Changing a nanobody against the small subunit of molybdopterin converting factor

The target was the small subunit of bacterial molybdopterin converting factor: MIQISFFLYNVLADAVGARQIHKTVPEGTPLLEAIQKLASEYPGAFQTLLLPNGDLSNYLKVFVNGRLVGQPDSRKILRDGDAIMLFPAVSGG

The starting binder was this nanobody, numbered sequentially along its chain: QVQLVESGGGLVQAGGSLRLSCAASGSISKGYVMGWYRQAPGKQRELVAAIDSRGDAVYADSVKGRFTISRDNAKNTVYLQMNSLKPGDTAVYYCNLFNLRGGRVYQYWGQGTQVTVSS

Predicted complex (target, then binder):
Amino acid sequence: MIQISFFLYNVLADAVGARQIHKTVPEGTPLLEAIQKLASEYPGAFQTLLLPNGDLSNYLKVFVNGRLVGQPDSRKILRDGDAIMLFPAVSGG
Amino acid sequence: QVQLVESGGGLVQAGGSLRLSCAASGSISKGYVMGWYRQAPGKQRELVAAIDSRGDAVYADSVKGRFTISRDNAKNTVYLQMNSLKPGDTAVYYCNLFNLRGGRVYQYWGQGTQVTVSS
């Protein structure tokens, strides 16, 4: 089991009710699966941020340890202590 | 430990341009994310643009094609070039830095700078 941290911003943080969430996940967990697990705990909060098939939408920007992650990198394997920043890229009105 | 100083805000006519600057000082690690957020009265603070330590950037859909974030690593400074400004861009703009150090994330905010776009 490894420890990871999610940092949530803008409408995502408001919908979840937290700006930081710690998670314990199995060793070998891909980044995308960890995001999907988090989203399942807050089903309305990730509306439009994940596609119906569970892939990242263009409206969710993800940084891991300060580096922007593209779609091919969503399958990267997480390491203990990884910091995952979730930025919804939606218009705020 | 980290201080952020914004500048470049002001009053501008619709269609005009402004360039915001944010200088960061203090203990800045190799892994960081800097960005600009904005907050209009009665609205939630929203991401405008962010840039990682490699220079890769993301933008809110409402500003794509009009705003450009860039950085000067020698000065630890990020810039937001704001073109084709609209009244809806009126807000206080905040610089933000996430400093990744020893498996922890430290978040810093500037004081904010007002941008007002008149029609």

Every structure and outcome described here came from a prediction, and none was measured in an experiment.

1. The first candidate combined D52Y, V58T, Y59S and F98Y. The binder's Asp52 had rested against target Phe63 and Arg67 and hydrogen-bonded to the backbone of Leu68. Val58 had met target Lys61, Phe63 and Leu68, Tyr59 had grazed Ala89, and Phe98 had met Tyr9, Met85 and Phe87. The prediction marked this as probably a worse binder than the starting design. No reliable pose emerged, and no single change could be blamed.

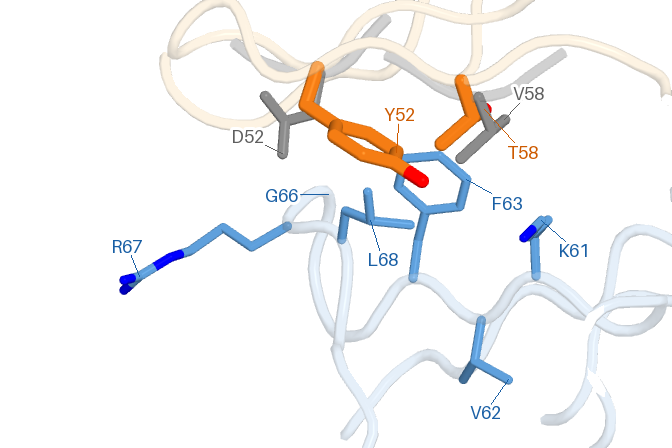
D52Y and V58T are overlaid on the earlier pose, with old side chains gray, new ones orange, and target residues, including Lys61, Phe63, Arg67 and Leu68, blue. The close-ups each come from a single predicted structure, whose polar contacts are dashed; a bond that most other predictions lack is treated as absent in the text.

2. Next came D52V, D56G, V58I and L100D. The binder's Asp52, Asp56 and Val58 had all touched target Leu68, while Leu100 lay against target Asn65. Predicted binding was weaker than that of the current lead, still the starting design. The new contacts were uncertain, though valine could not have kept the side-chain hydrogen bonding of Asp52.

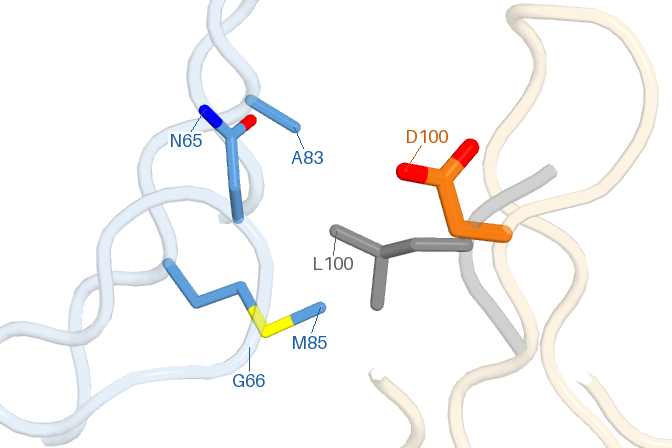
L100D is overlaid on the earlier pose beside target Asn65, Gly66, Ala83 and Met85.

3. This candidate carried Y32W, S53D, R54Q and L100I. The binder's Tyr32 and Ser53 had brushed target Gly66, Arg54 had leaned on the target's similarly charged Arg67, and Leu100 had met target Asn65. The variant was expected to associate less readily than the current lead. Its placement was uncertain, so contacts offered no explanation.

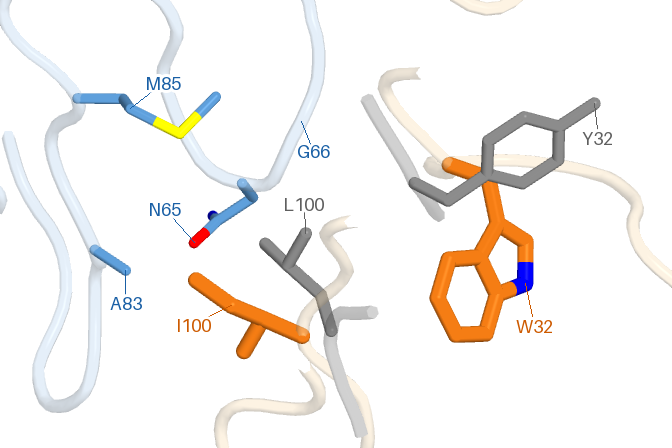
L100I and Y32W appear with target Asn65, Gly66, Ala83 and Met85.

4. D52H came alone, replacing the CDR2 aspartate that touched target Phe63 and Arg67 and bonded to the Leu68 backbone. In terms of predicted binding, this was a step backward from the current lead. There was no dependable pose, but a bulkier ring without negative charge plausibly suited the space beside Arg67 less well.

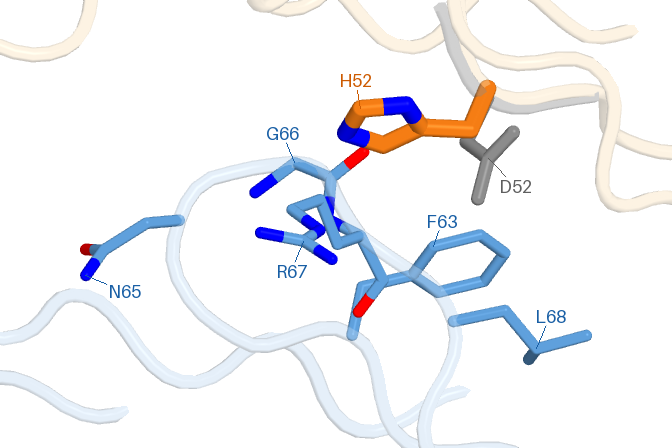
D52H is superimposed on the earlier pose near target Phe63, Arg67 and Leu68.

5. Y32L replaced a CDR1 tyrosine that only skimmed target Gly66. Computed against the current lead, the outcome was flat for binding, and the change was not kept. The new leucine lightly touched target Asn65 and Gly66, suggesting a peripheral position where the aromatic ring had contributed little.

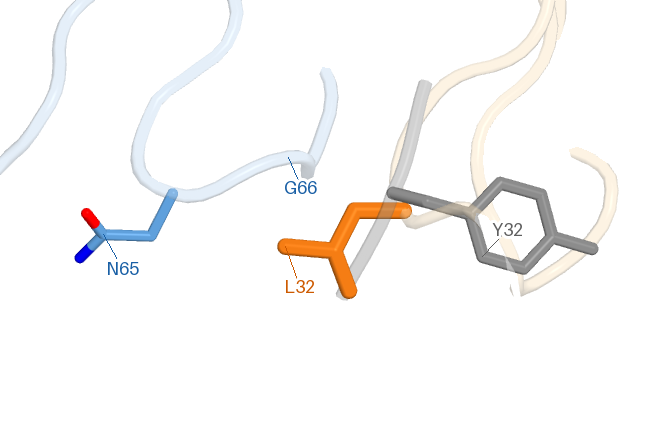
Y32L is shown beside target Asn65 and Gly66.

6. A57P and V58L altered neighbours in CDR2. Ala57 had grazed target Leu68, and Val58 had sat against target Lys61, Phe63 and Leu68. By prediction, this was probably a worse binder than the current lead. No pose could be trusted. Proline might have constrained the backbone, or leucine might have crowded the interface.

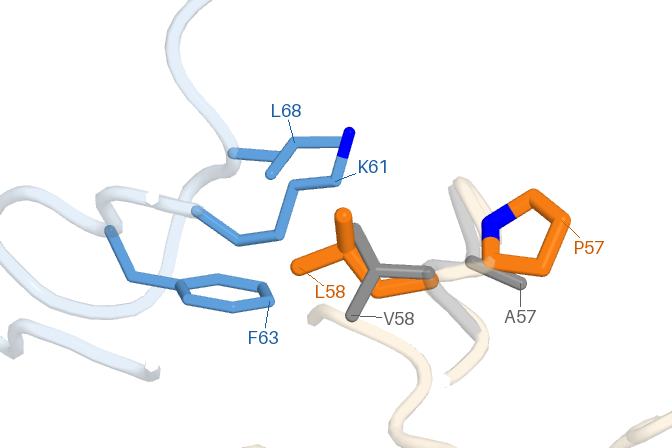
V58L and A57P are overlaid on the earlier pose with target Lys61, Phe63 and Leu68.

7. D52G and A57N replaced the aspartate that touched target Phe63, Arg67 and Leu68, and the alanine that brushed Leu68. Modelled binding was on par with that of the current lead, which stayed in place. The pose shifted, with Gly52 only skimming target Phe63 and Gly66, while Asn57 bonded to the backbone of target Gly92 through both its backbone and its side chain. The binder's Tyr59 gained a backbone hydrogen bond with target Val90, Val58 reached target Ala89, and Tyr37 replaced Phe98 against target Tyr9. New contacts with the target's C-terminal tail may have offset what the aspartate had supplied.

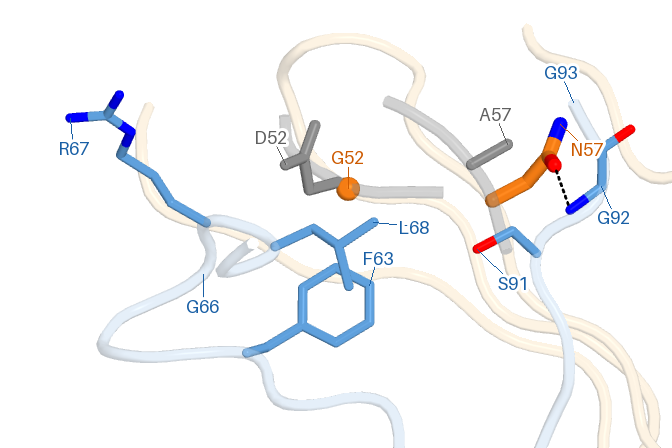
D52G and A57N appear with target Phe63, Gly66, Arg67, Leu68 and Gly92.

8. R54K was paired with V58A. Arg54 had lain against target Arg67, and Val58 against target Lys61, Phe63 and Leu68. This variant was predicted to associate far more readily than the current lead, and it took over that role. Lys54 still put a positive charge beside Arg67. Ala58 kept Lys61 and Phe63 but traded Leu68 for target Phe87. The binder's Ala50 now reached Phe63, and its Leu47 met target Tyr9 as Phe98 left it. A smaller residue at 58 may have let the hydrophobic surfaces settle together, although neither change was tested alone.

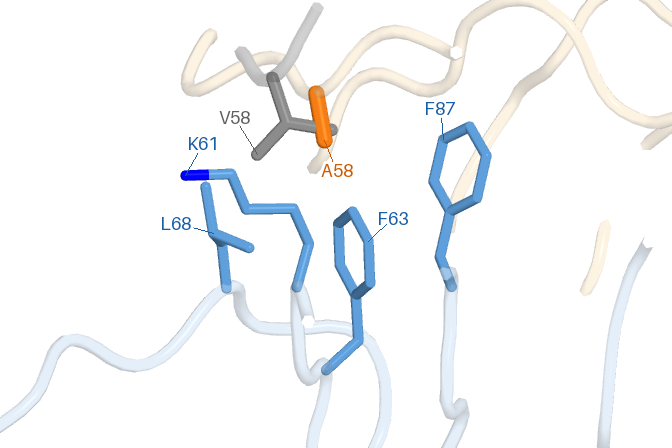
V58A is shown among target Lys61, Phe63, Leu68 and Phe87.

9. Y59E replaced a CDR2 tyrosine that made only glancing contact with target Phe87 and Ala89. For predicted binding, it was a large improvement over the current lead, and it was carried forward. Glu59 formed a backbone-to-backbone hydrogen bond with target Val90, lay against Gly92 and bonded to the backbone of Gly93. The binder's Ala50, Ala57 and Thr68 gained contact with target Phe87, Gly92 and Gly93, respectively. A glycine-rich tail offers mostly backbone, so a flexible polar side chain probably accommodated it better than a bulky ring.

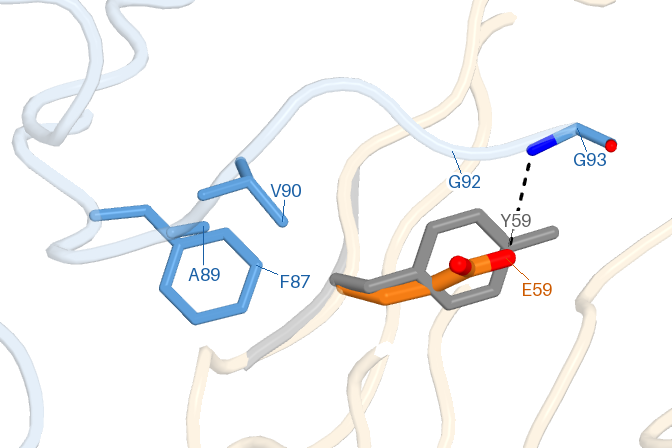
Y59E appears with target Phe87, Ala89, Val90, Gly92 and Gly93.

10. F98W and L100M changed CDR3, where Phe98 now touched target Phe7, Ala83 and Met85, and Leu100 touched target Asn65. The computed outcome against the current lead was flat for binding, and the pair was not adopted. Trp98 added target Asn65 and Gly66, and Met100 added Ala83, but the binder's Ala58 lost target Phe63. Broader contact in one place may have been balanced by a looser fit elsewhere.

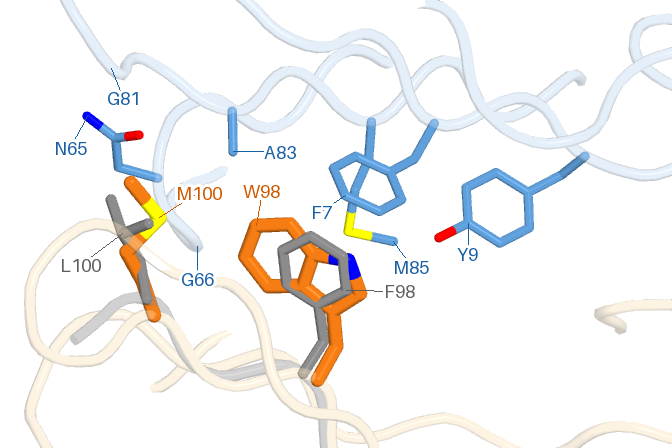
F98W and L100M are shown with target Phe7, Asn65, Gly66, Ala83 and Met85.

11. This candidate combined D52G, D56Y, A58I and F98Y. In the current lead, Asp52 and Asp56 both formed salt bridges with target Arg67. Ala58 met target Lys61, Phe63 and Phe87, and Phe98 met target Phe7, Ala83 and Met85. The prediction indicated a far worse binder, with no reliable pose. Losing the acidic partners of Arg67 and enlarging position 58 were both plausible causes.

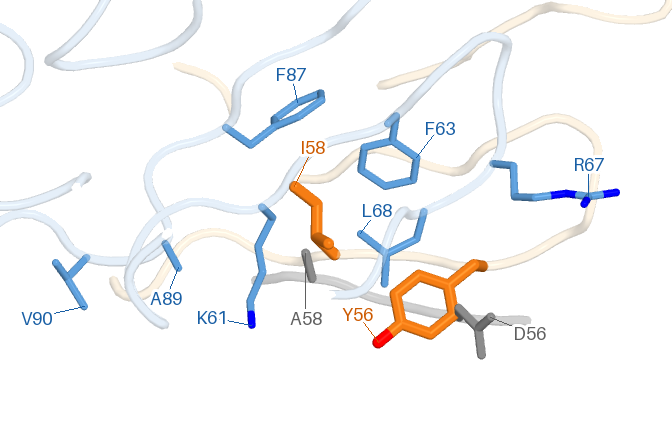
A58I and D56Y appear near target Lys61, Phe63, Arg67, Leu68 and Phe87.

12. G31R, V33L, A58E and L100M came together. Gly31 had brushed target Asn65 and Gly66, and Val33 had sat on target Phe63, Gly66 and Met85. Ala58 had met target Lys61, Phe63 and Phe87, and Leu100 had met Asn65. Binding was predicted to be much weaker than that of the current lead. The pose was unresolved, but burying glutamate against aromatic rings could have been costly, even with Lys61 nearby.

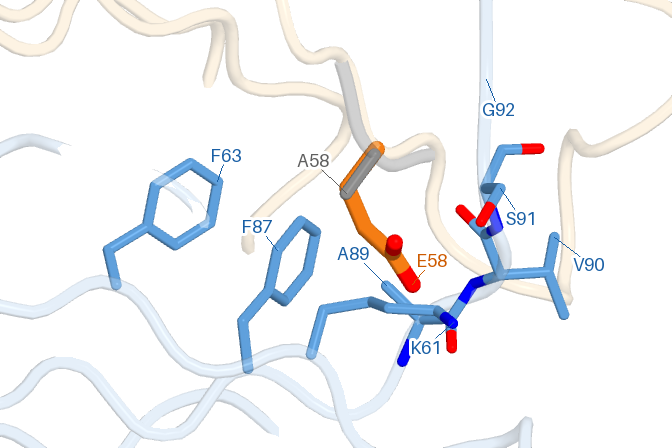
A58E is overlaid on the earlier pose beside target Lys61, Phe63 and Phe87.

13. A57V and A58P replaced adjacent alanines. Ala57 had shared a backbone hydrogen bond with target Gly92, and Ala58 had nestled against target Lys61, Phe63 and Phe87. The variant was expected to associate far less readily than the current lead. It could not be placed with confidence. A branched residue followed by proline may have distorted the stretch of binder that held the target's tail.

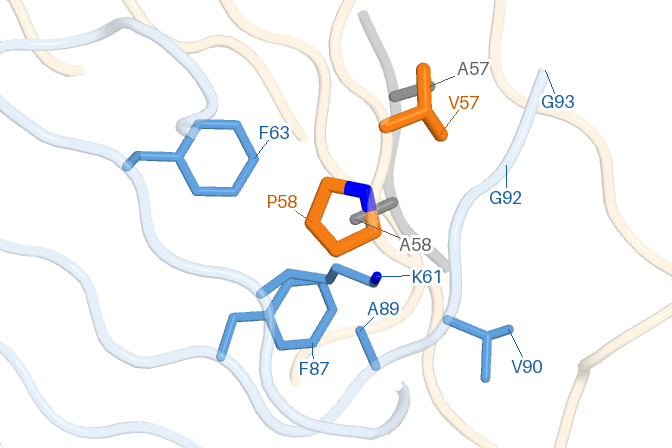
A58P and A57V are superimposed on the earlier pose with target Lys61, Phe63, Phe87 and Gly92.

14. F98W was then tried alone, replacing the ring that touched target Phe7, Ala83 and Met85. In modelled binding, it was neither a gain nor a loss, and the current lead remained. Trp98 again extended to target Asn65 and Gly66, while the binder's Ala58 lost target Phe63 and its Thr68 lost target Gly93. The larger ring apparently traded some contacts for others.

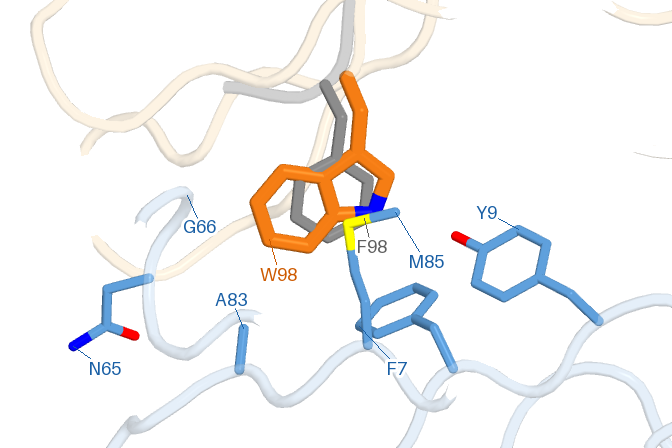
F98W is shown with target Phe7, Tyr9, Asn65, Gly66, Ala83 and Met85.

15. The next candidate carried Y32N, F98W, N99Q and L100M. Tyr32 had skimmed target Gly66, and Asn99 had made no lasting target contact. Phe98 had met target Phe7, Ala83 and Met85, and Leu100 had met target Asn65. Computed against the current lead, the outcome was positive for binding, and all four changes were kept. Trp98 and Met100 made the same contacts as in candidate 10, and the binder's Thr68 lost target Gly93. Since that pair had been neutral, Y32N, N99Q or both seemed to matter in this setting. Their own contacts did not explain why, as Asn32 still only brushed Gly66 and Gln99 found no steady partner.

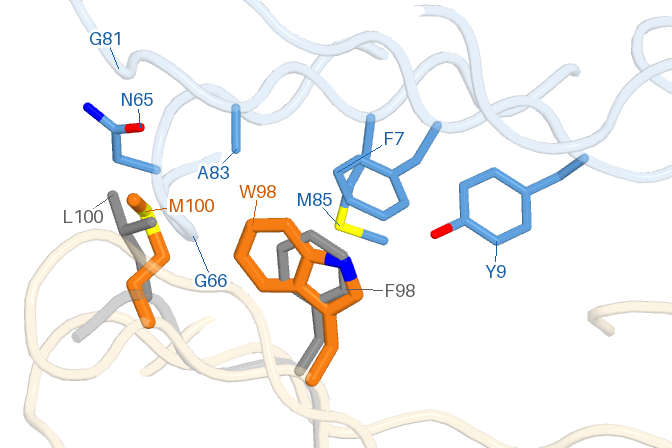
F98W and L100M appear among target Phe7, Asn65, Gly66, Ala83 and Met85.

16. W98L replaced the tryptophan that spanned target Phe7, Asn65, Gly66, Ala83 and Met85. By prediction, this was probably a far worse binder than the current lead. Leu98 merely grazed target Tyr9, and the binder's Met100 lost target Ala83. Being hydrophobic was apparently not enough, since leucine lacked the broad face of an aromatic ring.

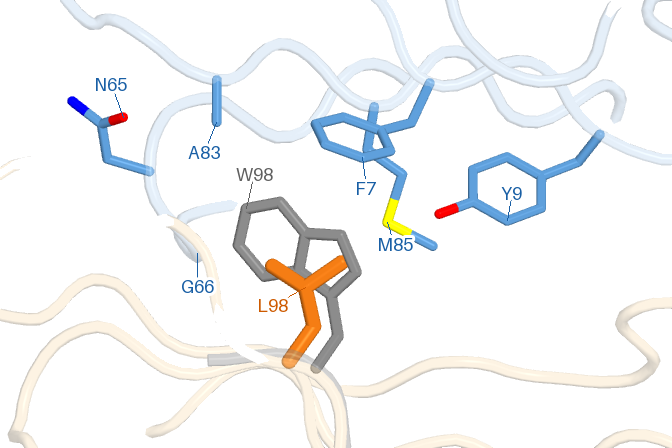
W98L is shown beside target Phe7, Tyr9, Asn65, Gly66, Ala83 and Met85.

17. W98Q put glutamine in place of the same tryptophan, over the target patch around Phe7 and Met85. Its computed binding was much weaker than that of the current lead. Gln98 hydrogen-bonded to target Tyr9, but the ring's contacts were gone, and Met100 again lost target Ala83. The polar bond seemingly could not make up for leaving that patch uncovered.

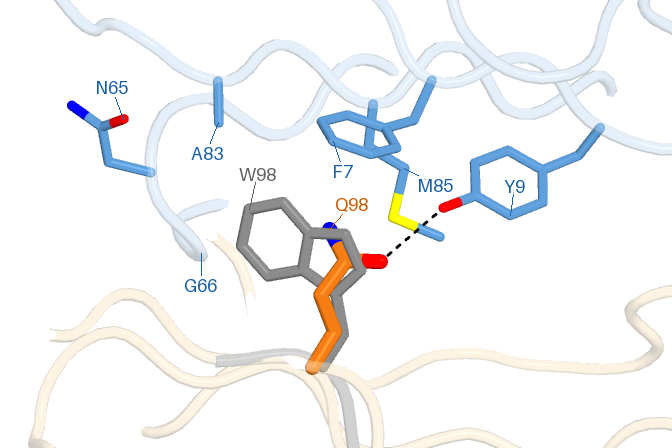
W98Q appears with target Phe7, Tyr9, Asn65, Gly66, Ala83 and Met85.

18. A50Y and E59D changed CDR2. Ala50 had touched target Phe63 and Phe87, while Glu59 had paired with the backbone of target Val90 and rested on Gly92. The variant was predicted to associate far less readily than the current lead. No trustworthy pose emerged. Tyrosine may have been too large for the alanine's space, though the shorter acid at 59 could also have contributed.

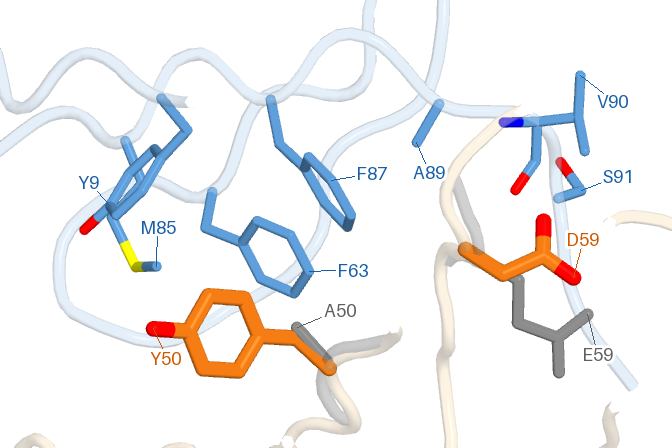
A50Y and E59D are overlaid on the earlier pose near target Phe63, Phe87 and Val90.

19. Q107T replaced a CDR3 glutamine that lightly touched target Phe7. In terms of predicted binding, it was a step backward from the current lead. Thr107 made no persistent contact with the target, and losing so faint a touch did not clearly explain the result.

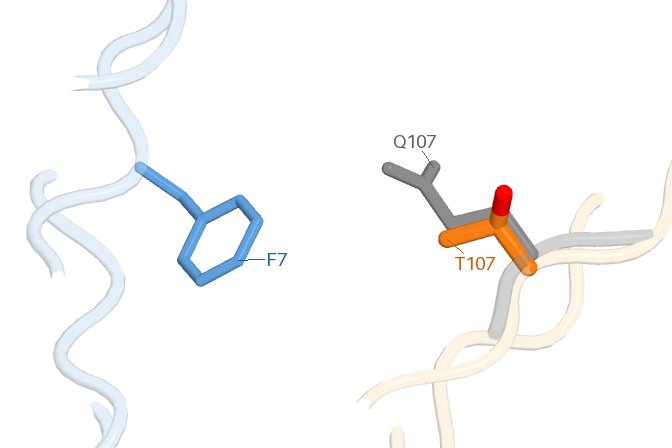
Q107T is shown with target Phe7.

The best design overall was candidate 15, which carried Y32N, R54K, V58A, Y59E, F98W, N99Q and L100M. It was predicted to bind far better than the starting design, with a confidently modelled interface.

Its sequence was: QVQLVESGGGLVQAGGSLRLSCAASGSISKGNVMGWYRQAPGKQRELVAAIDSKGDAAEADSVKGRFTISRDNAKNTVYLQMNSLKPGDTAVYYCNLWQMRGGRVYQYWGQGTQVTVSS

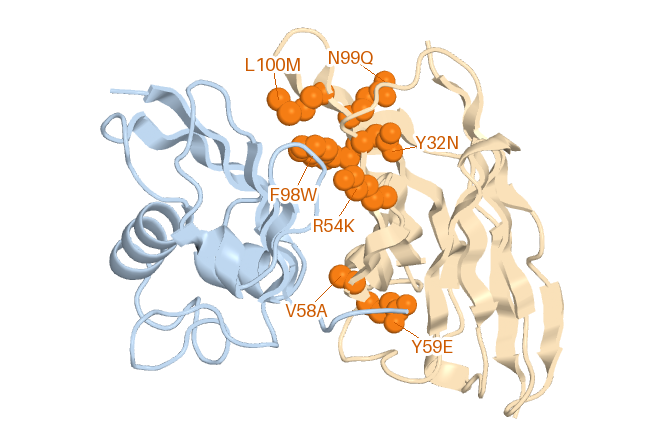
The whole final complex is shown with the target pale blue, the binder pale orange, and side chains that differ from the start as orange spheres.

So what did this target want from a binder? The predictions favored small side chains facing target Phe63 and Phe87, namely alanine at binder positions 50 and 58, with Val33 and the framework's Tyr37 and Leu47 covering nearby hydrophobic surface. They favored Glu59, which together with Ala57 paired backbone to backbone with the target's tail at Val90 and Gly92. Beside target Arg67 and Leu68 they favored keeping Asp52 and Asp56, although glycine at 52 was tolerated alongside A57N in a shifted pose.

At binder position 98, the predictions favored an aromatic ring over target Phe7, Ala83 and Met85. Phenylalanine and tryptophan performed alike, with leucine or methionine at 100 beside target Asn65.

The clearest things to avoid, each tested alone, were leucine or glutamine at 98, histidine at 52 and threonine at 107. The predictions also argued against bulk at 50 or 58 and proline at 57 or 58, though that evidence came only from combined changes.